The target is an Inhibitor I9 domain-containing protein from Agaricineae, and the chain shown may be only one domain of it. Inhibitor I9 domains are best known from the propeptides of subtilisin-like proteases.

Target sequence: MSGSTYFVRRLSTRLTSPEYIVVFKSTATKEQIDNYANEVNNNGGKVTHRYDAILDGFAAVIPDHFLNSLQASDIIDYIEPDGIVTTQ

The site combines strand residues (Glu19, Ile21, His49, Tyr51, Asp77, Tyr78, Glu80, Pro81) with loop residues (Asp52, Ala53, Ile54, Leu55, Asp82, Gly83, Ile84). It is thus a greasy, partly aromatic surface edged with acids. The binder is a nanobody, and its first version is the first reference.

Starting binder sequence: EVQLVESGGGLVQPGGSLRLSCAASGRTSSINFVGWFRQAPGQEREFVALIFLASGYTDYSDSAKGRFTISRDNAKNTVYLQMNSLKPEDTGVYFCAANLRGSPDLDYWGQGTQVTVSS

Backbone model:
Amino acid sequence: MSGSTYFVRRLSTRLTSPEYIVVFKSTATKEQIDNYANEVNNNGGKVTHRYDAILDGFAAVIPDHFLNSLQASDIIDYIEPDGIVTTQ
Amino acid sequence: EVQLVESGGGLVQPGGSLRLSCAASGRTSSINFVGWFRQAPGQEREFVALIFLASGYTDYSDSAKGRFTISRDNAKNTVYLQMNSLKPEDTGVYFCAANLRGSPDLDYWGQGTQVTVSS
Repeated sequence: MSGSTYFVRRLSTRLTSPEYIVVFKSTATKEQIDNYANEVNNNGGKVTHRYDAILDGFAAVIPDHFLNSLQASDIIDYIEPDGIVTTQ
Repeated sequence: EVQLVESGGGLVQPGGSLRLSCAASGRTSSINFVGWFRQAPGQEREFVALIFLASGYTDYSDSAKGRFTISRDNAKNTVYLQMNSLKPEDTGVYFCAANLRGSPDLDYWGQGTQVTVSS
């Protein structure tokens, strides 16, 4: 409300590991996807769910230090930040 | 709590084009991605295309690639499917469906719009 720079800085420092949706290429096998899900869990993240018939991938909380490793993968197509679309 | 309404279906000759619309209402901020699916009589419903509303990332089935384009207009809460070079095998009822953030499933479906490609 006051619009102070102090408030803005506090909001910035409260950001934690965001959720993402990891989308795999059609060439990825279920086993490869499962292995990546396990790697997320083993590297400080948390897989929240798998998509089945509609999308090859999973949703997860992924720490920044591990996100770069995923982005380098040759079987991951895209990593979507999990966000809300507003209608304003 | 989300409602989806498809429109734009109709009868078209082979090689023609149609643009389908999927208008969303209700708690639309909860929608993660929207997909288009189609179903011919006696067939299982098949994936056509999807789009993530926040980023605009798209994915297509093999049968749709190169001919169909999915897009969105977030200000209108509407997702579109532009279908070009239509073939008789594209005939069917086309449904849009929405995935909600945090859900592994397609949580809401529209009623469908009929597309008929016939000479």

Both chains are numbered sequentially as shown, not by an antibody scheme. Every structure and outcome here is computed, not measured.

Trial 1: Y57D/R101Y/S103W

Problem: In the reference, CDR2 Tyr57 packs on the target's Val23, Asp77 and Tyr78 and hydrogen-bonds to Asp77. CDR3 Arg101 packs on Asp82 and Ile84, while Ser103 makes a backbone hydrogen bond to His49. If you have time, could you check for me whether Y57D/R101Y/S103W gives the target a stronger partner than the reference?

Solution: No, a much weaker one is predicted, and the reference stays. The model settles on no reliable placement, so the new contacts are unknown. One likely factor is charge, since Asp57 brings an acid towards the target's Asp77, but the three substitutions cannot be separated.

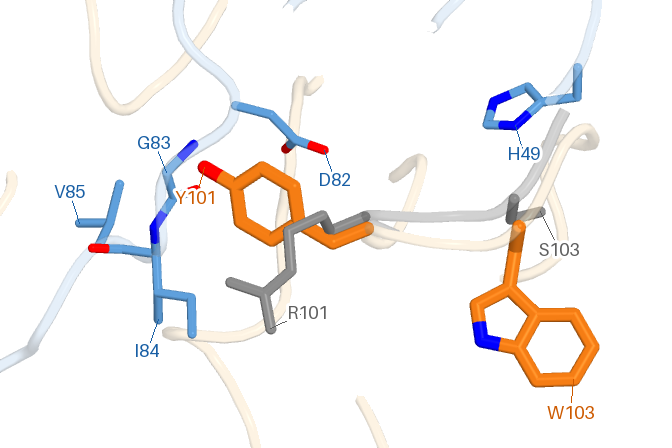
Close-up of R101Y and S103W laid onto the earlier design's pose, with old side chains gray, new ones orange and the target's His49, Asp82, Gly83, Ile84 and Val85 blue. These views use one predicted model apiece and draw its polar contacts as dashes; the description keeps to bonds found in a majority of the models.

Trial 2: N32W

Problem: CDR1 Asn32 only grazes the target's Ile21, Tyr51 and Asp82. Is N32W something I'd regret ordering, binding-wise?

Solution: Probably; binding is predicted to get worse, and the reference is kept. The model gives no trustworthy position for Trp32. Its bulk may be too much for this spot.

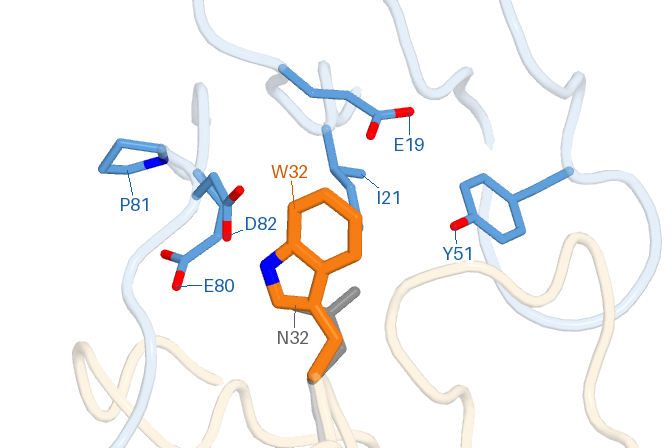
Close-up of N32W with the target's Glu19, Ile21, Tyr51, Glu80, Pro81 and Asp82.

Trial 3: Y57F/D105F

Problem: Tyr57 has the packing and the Asp77 hydrogen bond described above; CDR3 Asp105 lightly touches the target's Ile54. I was wondering whether you might tell me if the Y57F/D105F change makes this binder a weaker binder of the target.

Solution: Yes, a much weaker binder, by prediction, and the reference is unchanged. No dependable pose emerges. Phe57 keeps the ring but lacks the hydroxyl, so it cannot hydrogen-bond to Asp77; that may contribute, though D105F could equally be responsible.

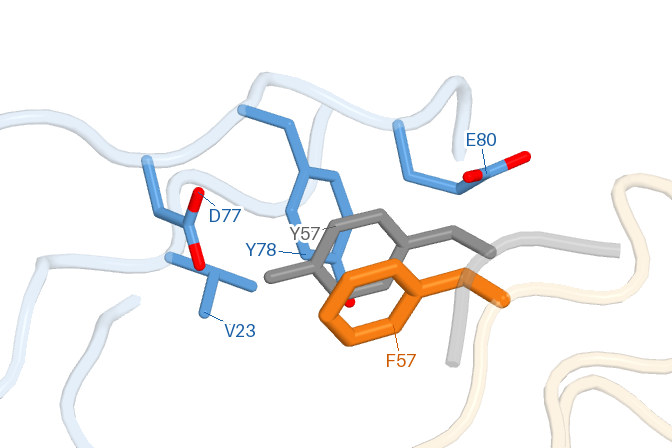
Close-up of Y57F with the target's Val23, Asp77, Tyr78 and Glu80.

Trial 4: I31L/A54R

Problem: CDR1 Ile31 brushes the target's Val85, and CDR2 Ala54 brushes Glu80 and Val85. If you have time, could you check for me whether I31L/A54R gives the target a stronger partner than the reference?

Solution: Yes, a stronger partner is predicted, and this double variant becomes the reference. Leu31 has no steady contact with the target. Arg54 lightly touches Glu80, Pro81, Asp82 and Gly83, while the binder's Ser55 loses its packing on Tyr78. A positive charge beside these acids is a plausible benefit, although the pair was only tried together.

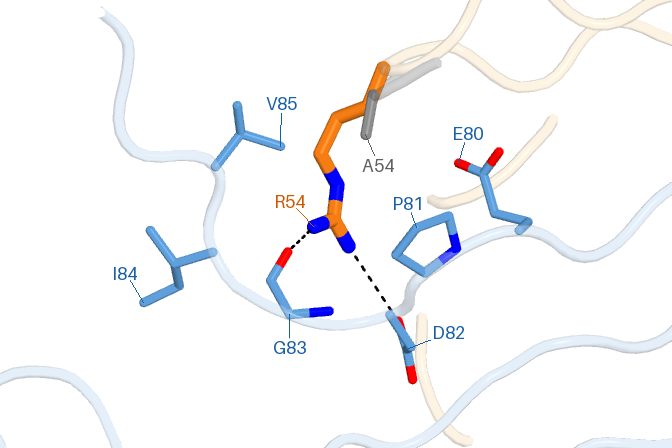
Close-up of A54R with the target's Glu80, Pro81, Asp82, Gly83, Ile84 and Val85.

Trial 5: F33W

Problem: CDR1 Phe33 packs on the target's Tyr51 and Ile54. Is F33W something I'd regret ordering, binding-wise?

Solution: Probably; binding is predicted to get much worse, so the reference stands. The model finds no reliable arrangement. Tryptophan is also aromatic, so the likelier problem is its larger size.

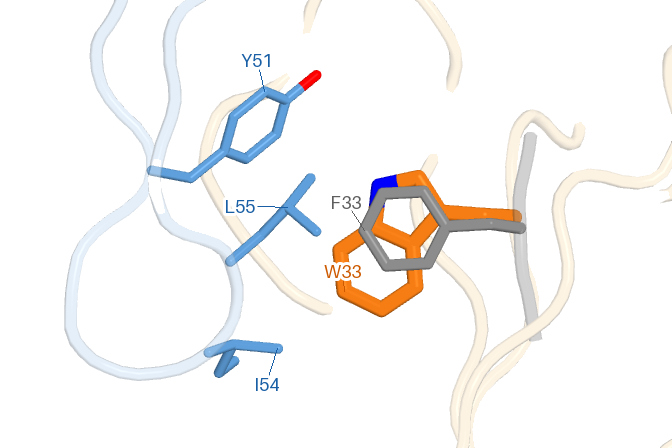
Close-up of F33W with the target's Tyr51, Ile54 and Leu55.

Trial 6: Y57S

Problem: Tyr57 still packs on the target's Val23, Asp77 and Tyr78 and hydrogen-bonds to Asp77. I was wondering whether you might tell me if the Y57S change makes this binder a weaker binder of the target.

Solution: Yes, a far weaker binder is predicted, and the reference remains. The pose is again unreliable. Serine keeps a hydroxyl but has no ring, so lost packing surface is a reasonable explanation in this binding pose.

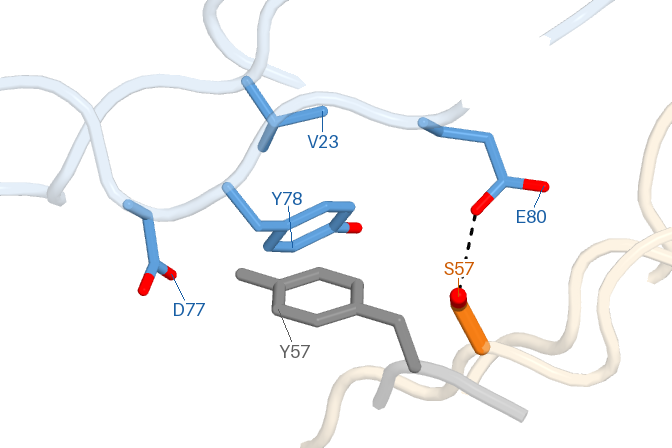
Close-up of Y57S with the target's Val23, Asp77, Tyr78 and Glu80.

Trial 7: F52L

Problem: CDR2 Phe52 packs on the target's Ile21, Val23 and Glu80. If you have time, could you check for me whether F52L gives the target a stronger partner than the reference?

Solution: No, a weaker one is expected, and the reference does not change. Leu52 packs only on Glu80. Nearby, the binder's Ser55 gains packing on Tyr78 but gives up its hydrogen bond there. The smaller, non-aromatic side chain probably covers too little of the target.

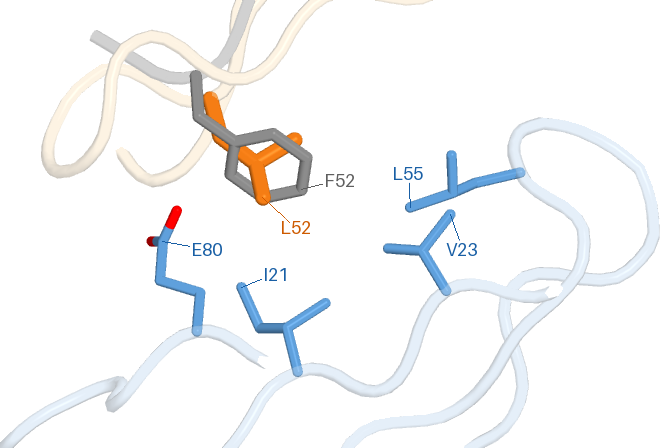
Close-up of F52L with the target's Ile21, Val23, Leu55 and Glu80.

Trial 8: N32S/F33V/Y57S

Problem: Asn32 grazes the target's Ile21 and Tyr51, Phe33 packs on Tyr51 and Ile54, and Tyr57 holds its place against Val23, Asp77 and Tyr78. Is N32S/F33V/Y57S something I'd regret ordering, binding-wise?

Solution: Probably; binding is predicted to get much worse, and the reference is retained. No position can be trusted for the new side chains. Two aromatic rings are lost at once, which likely strips away packing, but the trial does not show how much each substitution matters.

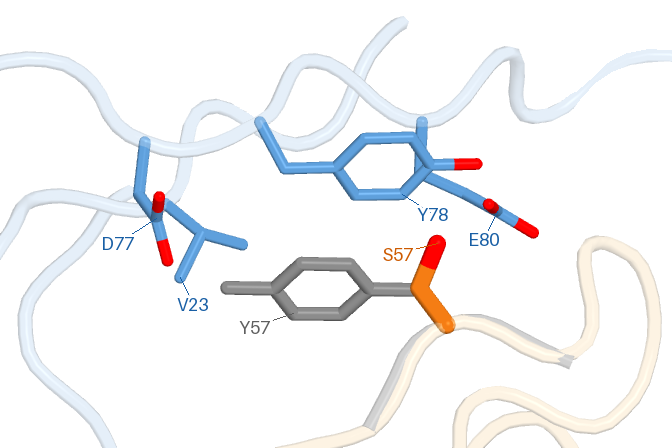
Close-up of Y57S laid onto the earlier design's pose, with the target's Val23, Asp77, Tyr78 and Glu80.

Trial 9: N32L/Y57G/N99Q

Problem: Asn32 and CDR3 Asn99 make only light contact, the first with the target's Ile21 and Tyr51, the second with Tyr51. Tyr57 has its usual packing and Asp77 hydrogen bond. I was wondering whether you might tell me if the N32L/Y57G/N99Q change makes this binder a weaker binder of the target.

Solution: Not weaker; stronger, in fact, according to the prediction, and the triple variant becomes the reference. The pose shifts. Leu32 now packs on Ile21 and Tyr51; Gln99 packs on Tyr51 and its side chain hydrogen-bonds to the backbone of Ile54. Gly57 barely meets Glu80. The binder's Phe37 gains Ile54, and Phe52 gains Leu55 and Tyr78 but loses Val23. Phe33 loses Tyr51, and Ser55 its hydrogen bond to Tyr78. New nonpolar contact may outweigh what Tyr57 gave up, but no single substitution can be credited.

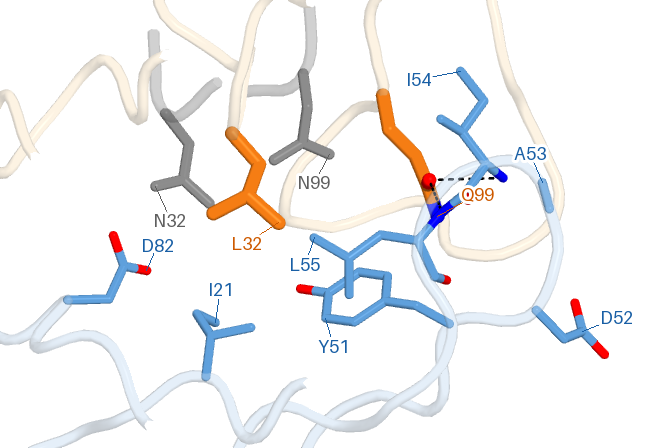
Close-up of N32L and N99Q with the target's Ile21, Tyr51, Asp52, Ala53, Ile54, Leu55 and Asp82.

Trial 10: D59M/G102H

Problem: CDR2 Asp59 packs on the target's Tyr78 but sits near Asp77, a like charge. CDR3 Gly102 grazes His49. If you have time, could you check for me whether D59M/G102H gives the target a stronger partner than the reference?

Solution: No, a much weaker one is predicted, and the reference holds. Met59 packs on Val23 and Asp77, and His102 grazes Glu19 and Asp82. Elsewhere in the binder, Ser55 gains a hydrogen bond to Tyr78 and Arg101 a salt bridge with Glu80, while Arg54 loses packing on Ile84. These contacts do not explain so large a drop.

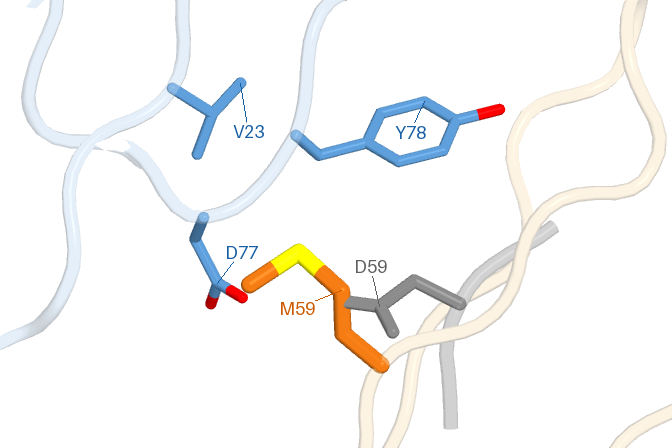
Close-up of D59M with the target's Val23, Asp77 and Tyr78.

Trial 11: D59L/G102D/D107T

Problem: Asp59 and Gly102 are as just described, and CDR3 Asp107 packs on the target's Ile54. Is D59L/G102D/D107T something I'd regret ordering, binding-wise?

Solution: Probably; binding is predicted to get worse, and the reference stays. Leu59 still packs on Tyr78, Asp102 still grazes His49, and Thr107 still packs on Ile54. The binder's Gln99 gains packing on Ile54, while Arg54 loses Ile84. With so little changed, the contacts leave the result largely unexplained.

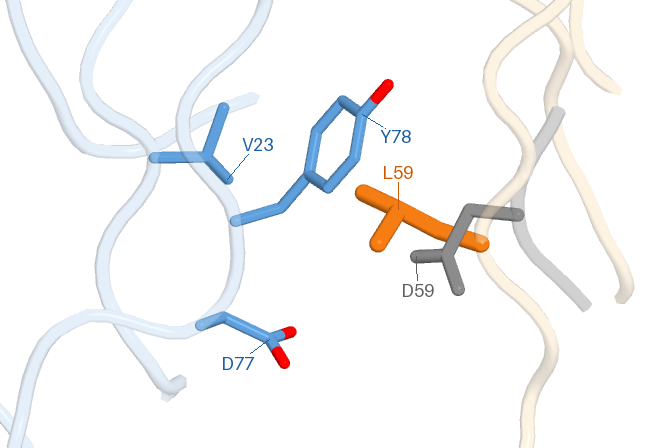
Close-up of D59L with the target's Val23, Asp77 and Tyr78.

Trial 12: L32E/D59F/P104T

Problem: Leu32 packs on the target's Ile21 and Tyr51, Asp59 on Tyr78 close to Asp77, and CDR3 Pro104 on Arg50 and Tyr51. I was wondering whether you might tell me if the L32E/D59F/P104T change makes this binder a weaker binder of the target.

Solution: Yes, a far weaker binder is predicted, leaving the reference in place. The modelled pose is unreliable. Glu32 would set a charge where a nonpolar side chain had been packing, a likely cost, though the other two substitutions may share the blame.

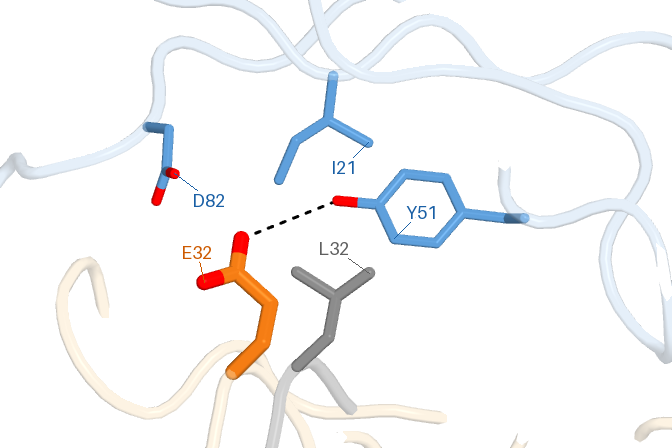
Close-up of L32E with the target's Ile21, Tyr51 and Asp82.

Trial 13: Q99R

Problem: Gln99 packs on the target's Tyr51, and its side chain hydrogen-bonds to the backbone of Ile54. If you have time, could you check for me whether Q99R gives the target a stronger partner than the reference?

Solution: No, a much weaker one is predicted, and the reference is kept. The model cannot place Arg99 with confidence. Arginine is longer and charged, and either property may spoil the fit that glutamine has here.

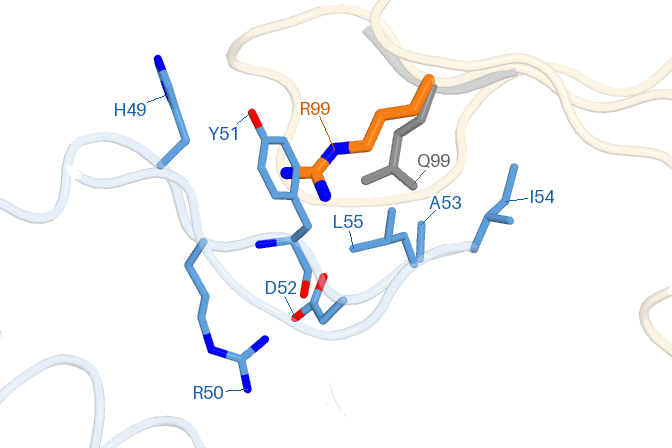
Close-up of Q99R laid onto the earlier design's pose, with the target's His49, Arg50, Tyr51, Asp52, Ala53, Ile54 and Leu55.

Trial 14: S55H/Q99L

Problem: Ser55 hydrogen-bonds to the target's Glu80, and Gln99 keeps its contacts with Tyr51 and Ile54. Is S55H/Q99L something I'd regret ordering, binding-wise?

Solution: Probably; binding is predicted to get much worse, and the reference is unchanged. Again no firm pose appears. Leu99 cannot replace glutamine's side-chain hydrogen bond, which may matter, but S55H is not tested apart from it.

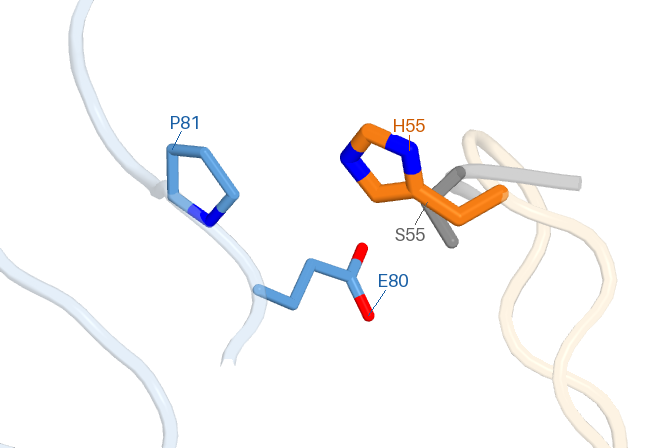
Close-up of S55H with the target's Glu80 and Pro81.

Trial 15: R54W/L100I

Problem: Since the pose shift, Arg54 forms a salt bridge with the target's Asp82, hydrogen-bonds to that residue's backbone, and packs on Asp82 and Ile84. CDR3 Leu100 barely meets Tyr51. I was wondering whether you might tell me if the R54W/L100I change makes this binder a weaker binder of the target.

Solution: Yes, a much weaker binder, the prediction says, and the reference remains. The placement is too uncertain to read contacts from. Tryptophan has no positive charge to pair with Asp82, the likeliest loss, though L100I is changed too.

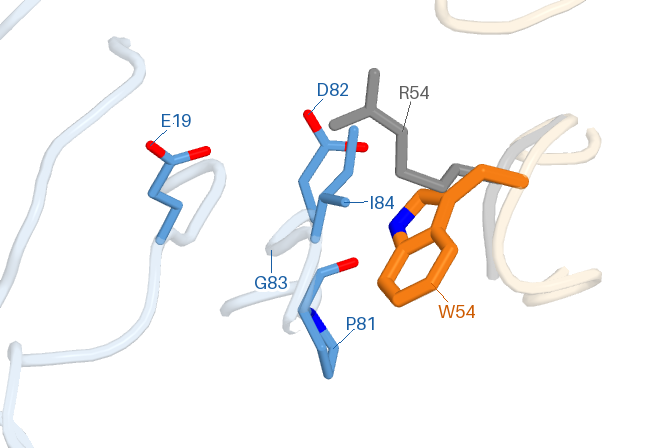
Close-up of R54W laid onto the earlier design's pose, with the target's Glu19, Pro81, Asp82, Gly83 and Ile84.

Trial 16: L100R

Problem: Leu100 has only that slight contact with the target's Tyr51. If you have time, could you check for me whether L100R gives the target a stronger partner than the reference?

Solution: Yes, a much stronger partner is predicted, and L100R joins the reference. Arg100 itself still barely touches Tyr51. Around it, the binder gains backbone hydrogen bonds from Gly57 to Glu80, Gly102 to Tyr51 and Ser103 to His49; Arg101 loses one to Tyr51, and Pro104 its packing there. The substitution stands alone, so the gain is its own, but its direct contacts do not show why.

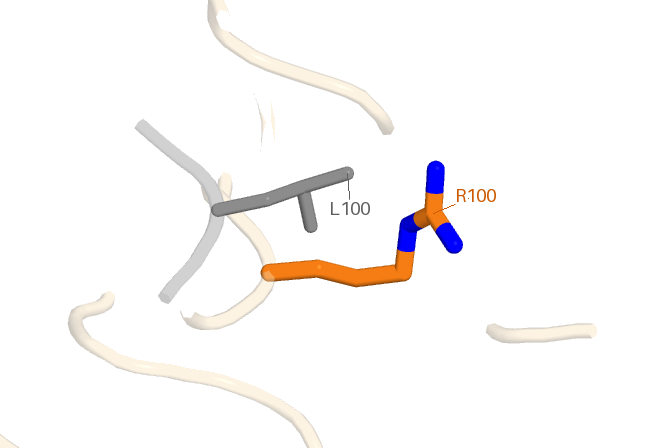
Close-up of L100R, with no target residue close enough to be drawn.

Trial 17: R101S

Problem: Arg101 packs on the target's Asp82 and forms a salt bridge with it. Is R101S something I'd regret ordering, binding-wise?

Solution: Probably; binding is predicted to get much worse, and the reference stands. No reliable pose is found. Serine is short and uncharged, so losing the salt bridge is the natural suspect.

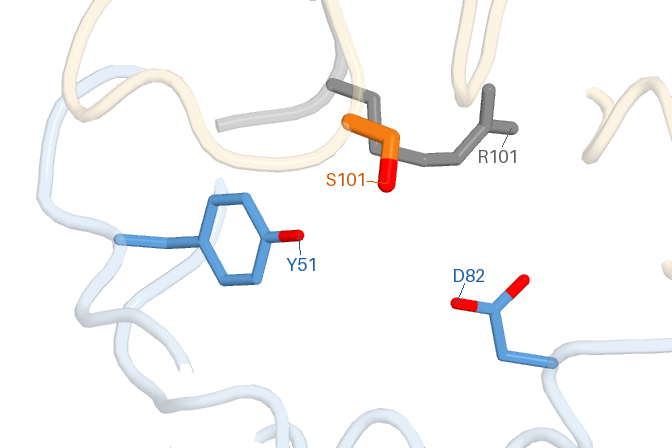
Close-up of R101S with the target's Tyr51 and Asp82.

The overall best

The best design is the one set by L100R. It carries I31L, N32L, A54R, Y57G, N99Q and L100R, and is predicted to bind far better than the starting binder.

Final binder sequence: EVQLVESGGGLVQPGGSLRLSCAASGRTSSLLFVGWFRQAPGQEREFVALIFLRSGGTDYSDSAKGRFTISRDNAKNTVYLQMNSLKPEDTGVYFCAAQRRGSPDLDYWGQGTQVTVSS

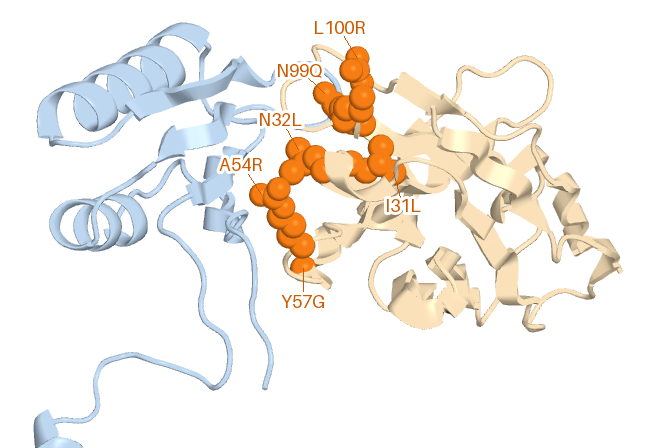
The whole final complex, with the target pale blue, the binder pale orange and the side chains that differ from the start as orange spheres.

What this target favors

Problem: What do the predictions favor in a binder for this site?

Solution: They favor a nonpolar centre flanked by positive charge. Phe33 and Phe52 cover Ile54, Leu55 and Tyr78; tryptophan at 33 and leucine at 52 each score worse alone, so phenylalanine is the safer choice at both. At 32, leucine suits Ile21 and Tyr51, while tryptophan is disfavored; serine and glutamate fail only in combinations.

Towards the acids, arginine is favored at 54 and 101, where both pair with Asp82 and Arg54 also reaches Glu19. Replacing Arg101 with serine is costly by itself; the evidence at 54 comes from paired substitutions. Arginine at 100 helps on its own, for reasons the contacts leave open.

At 99, a neutral, polar glutamine fits, and arginine does not. Position 57 depends on the pose: serine is harmful in the early one, yet glycine belongs to a successful set that shifts it. Asp59 looks awkward beside Asp77, but every set replacing it does worse, so it is best left alone until tested singly. Ser55, Gly102 and Ser103 supply hydrogen bonds, and their replacements, tried only in groups, never helped.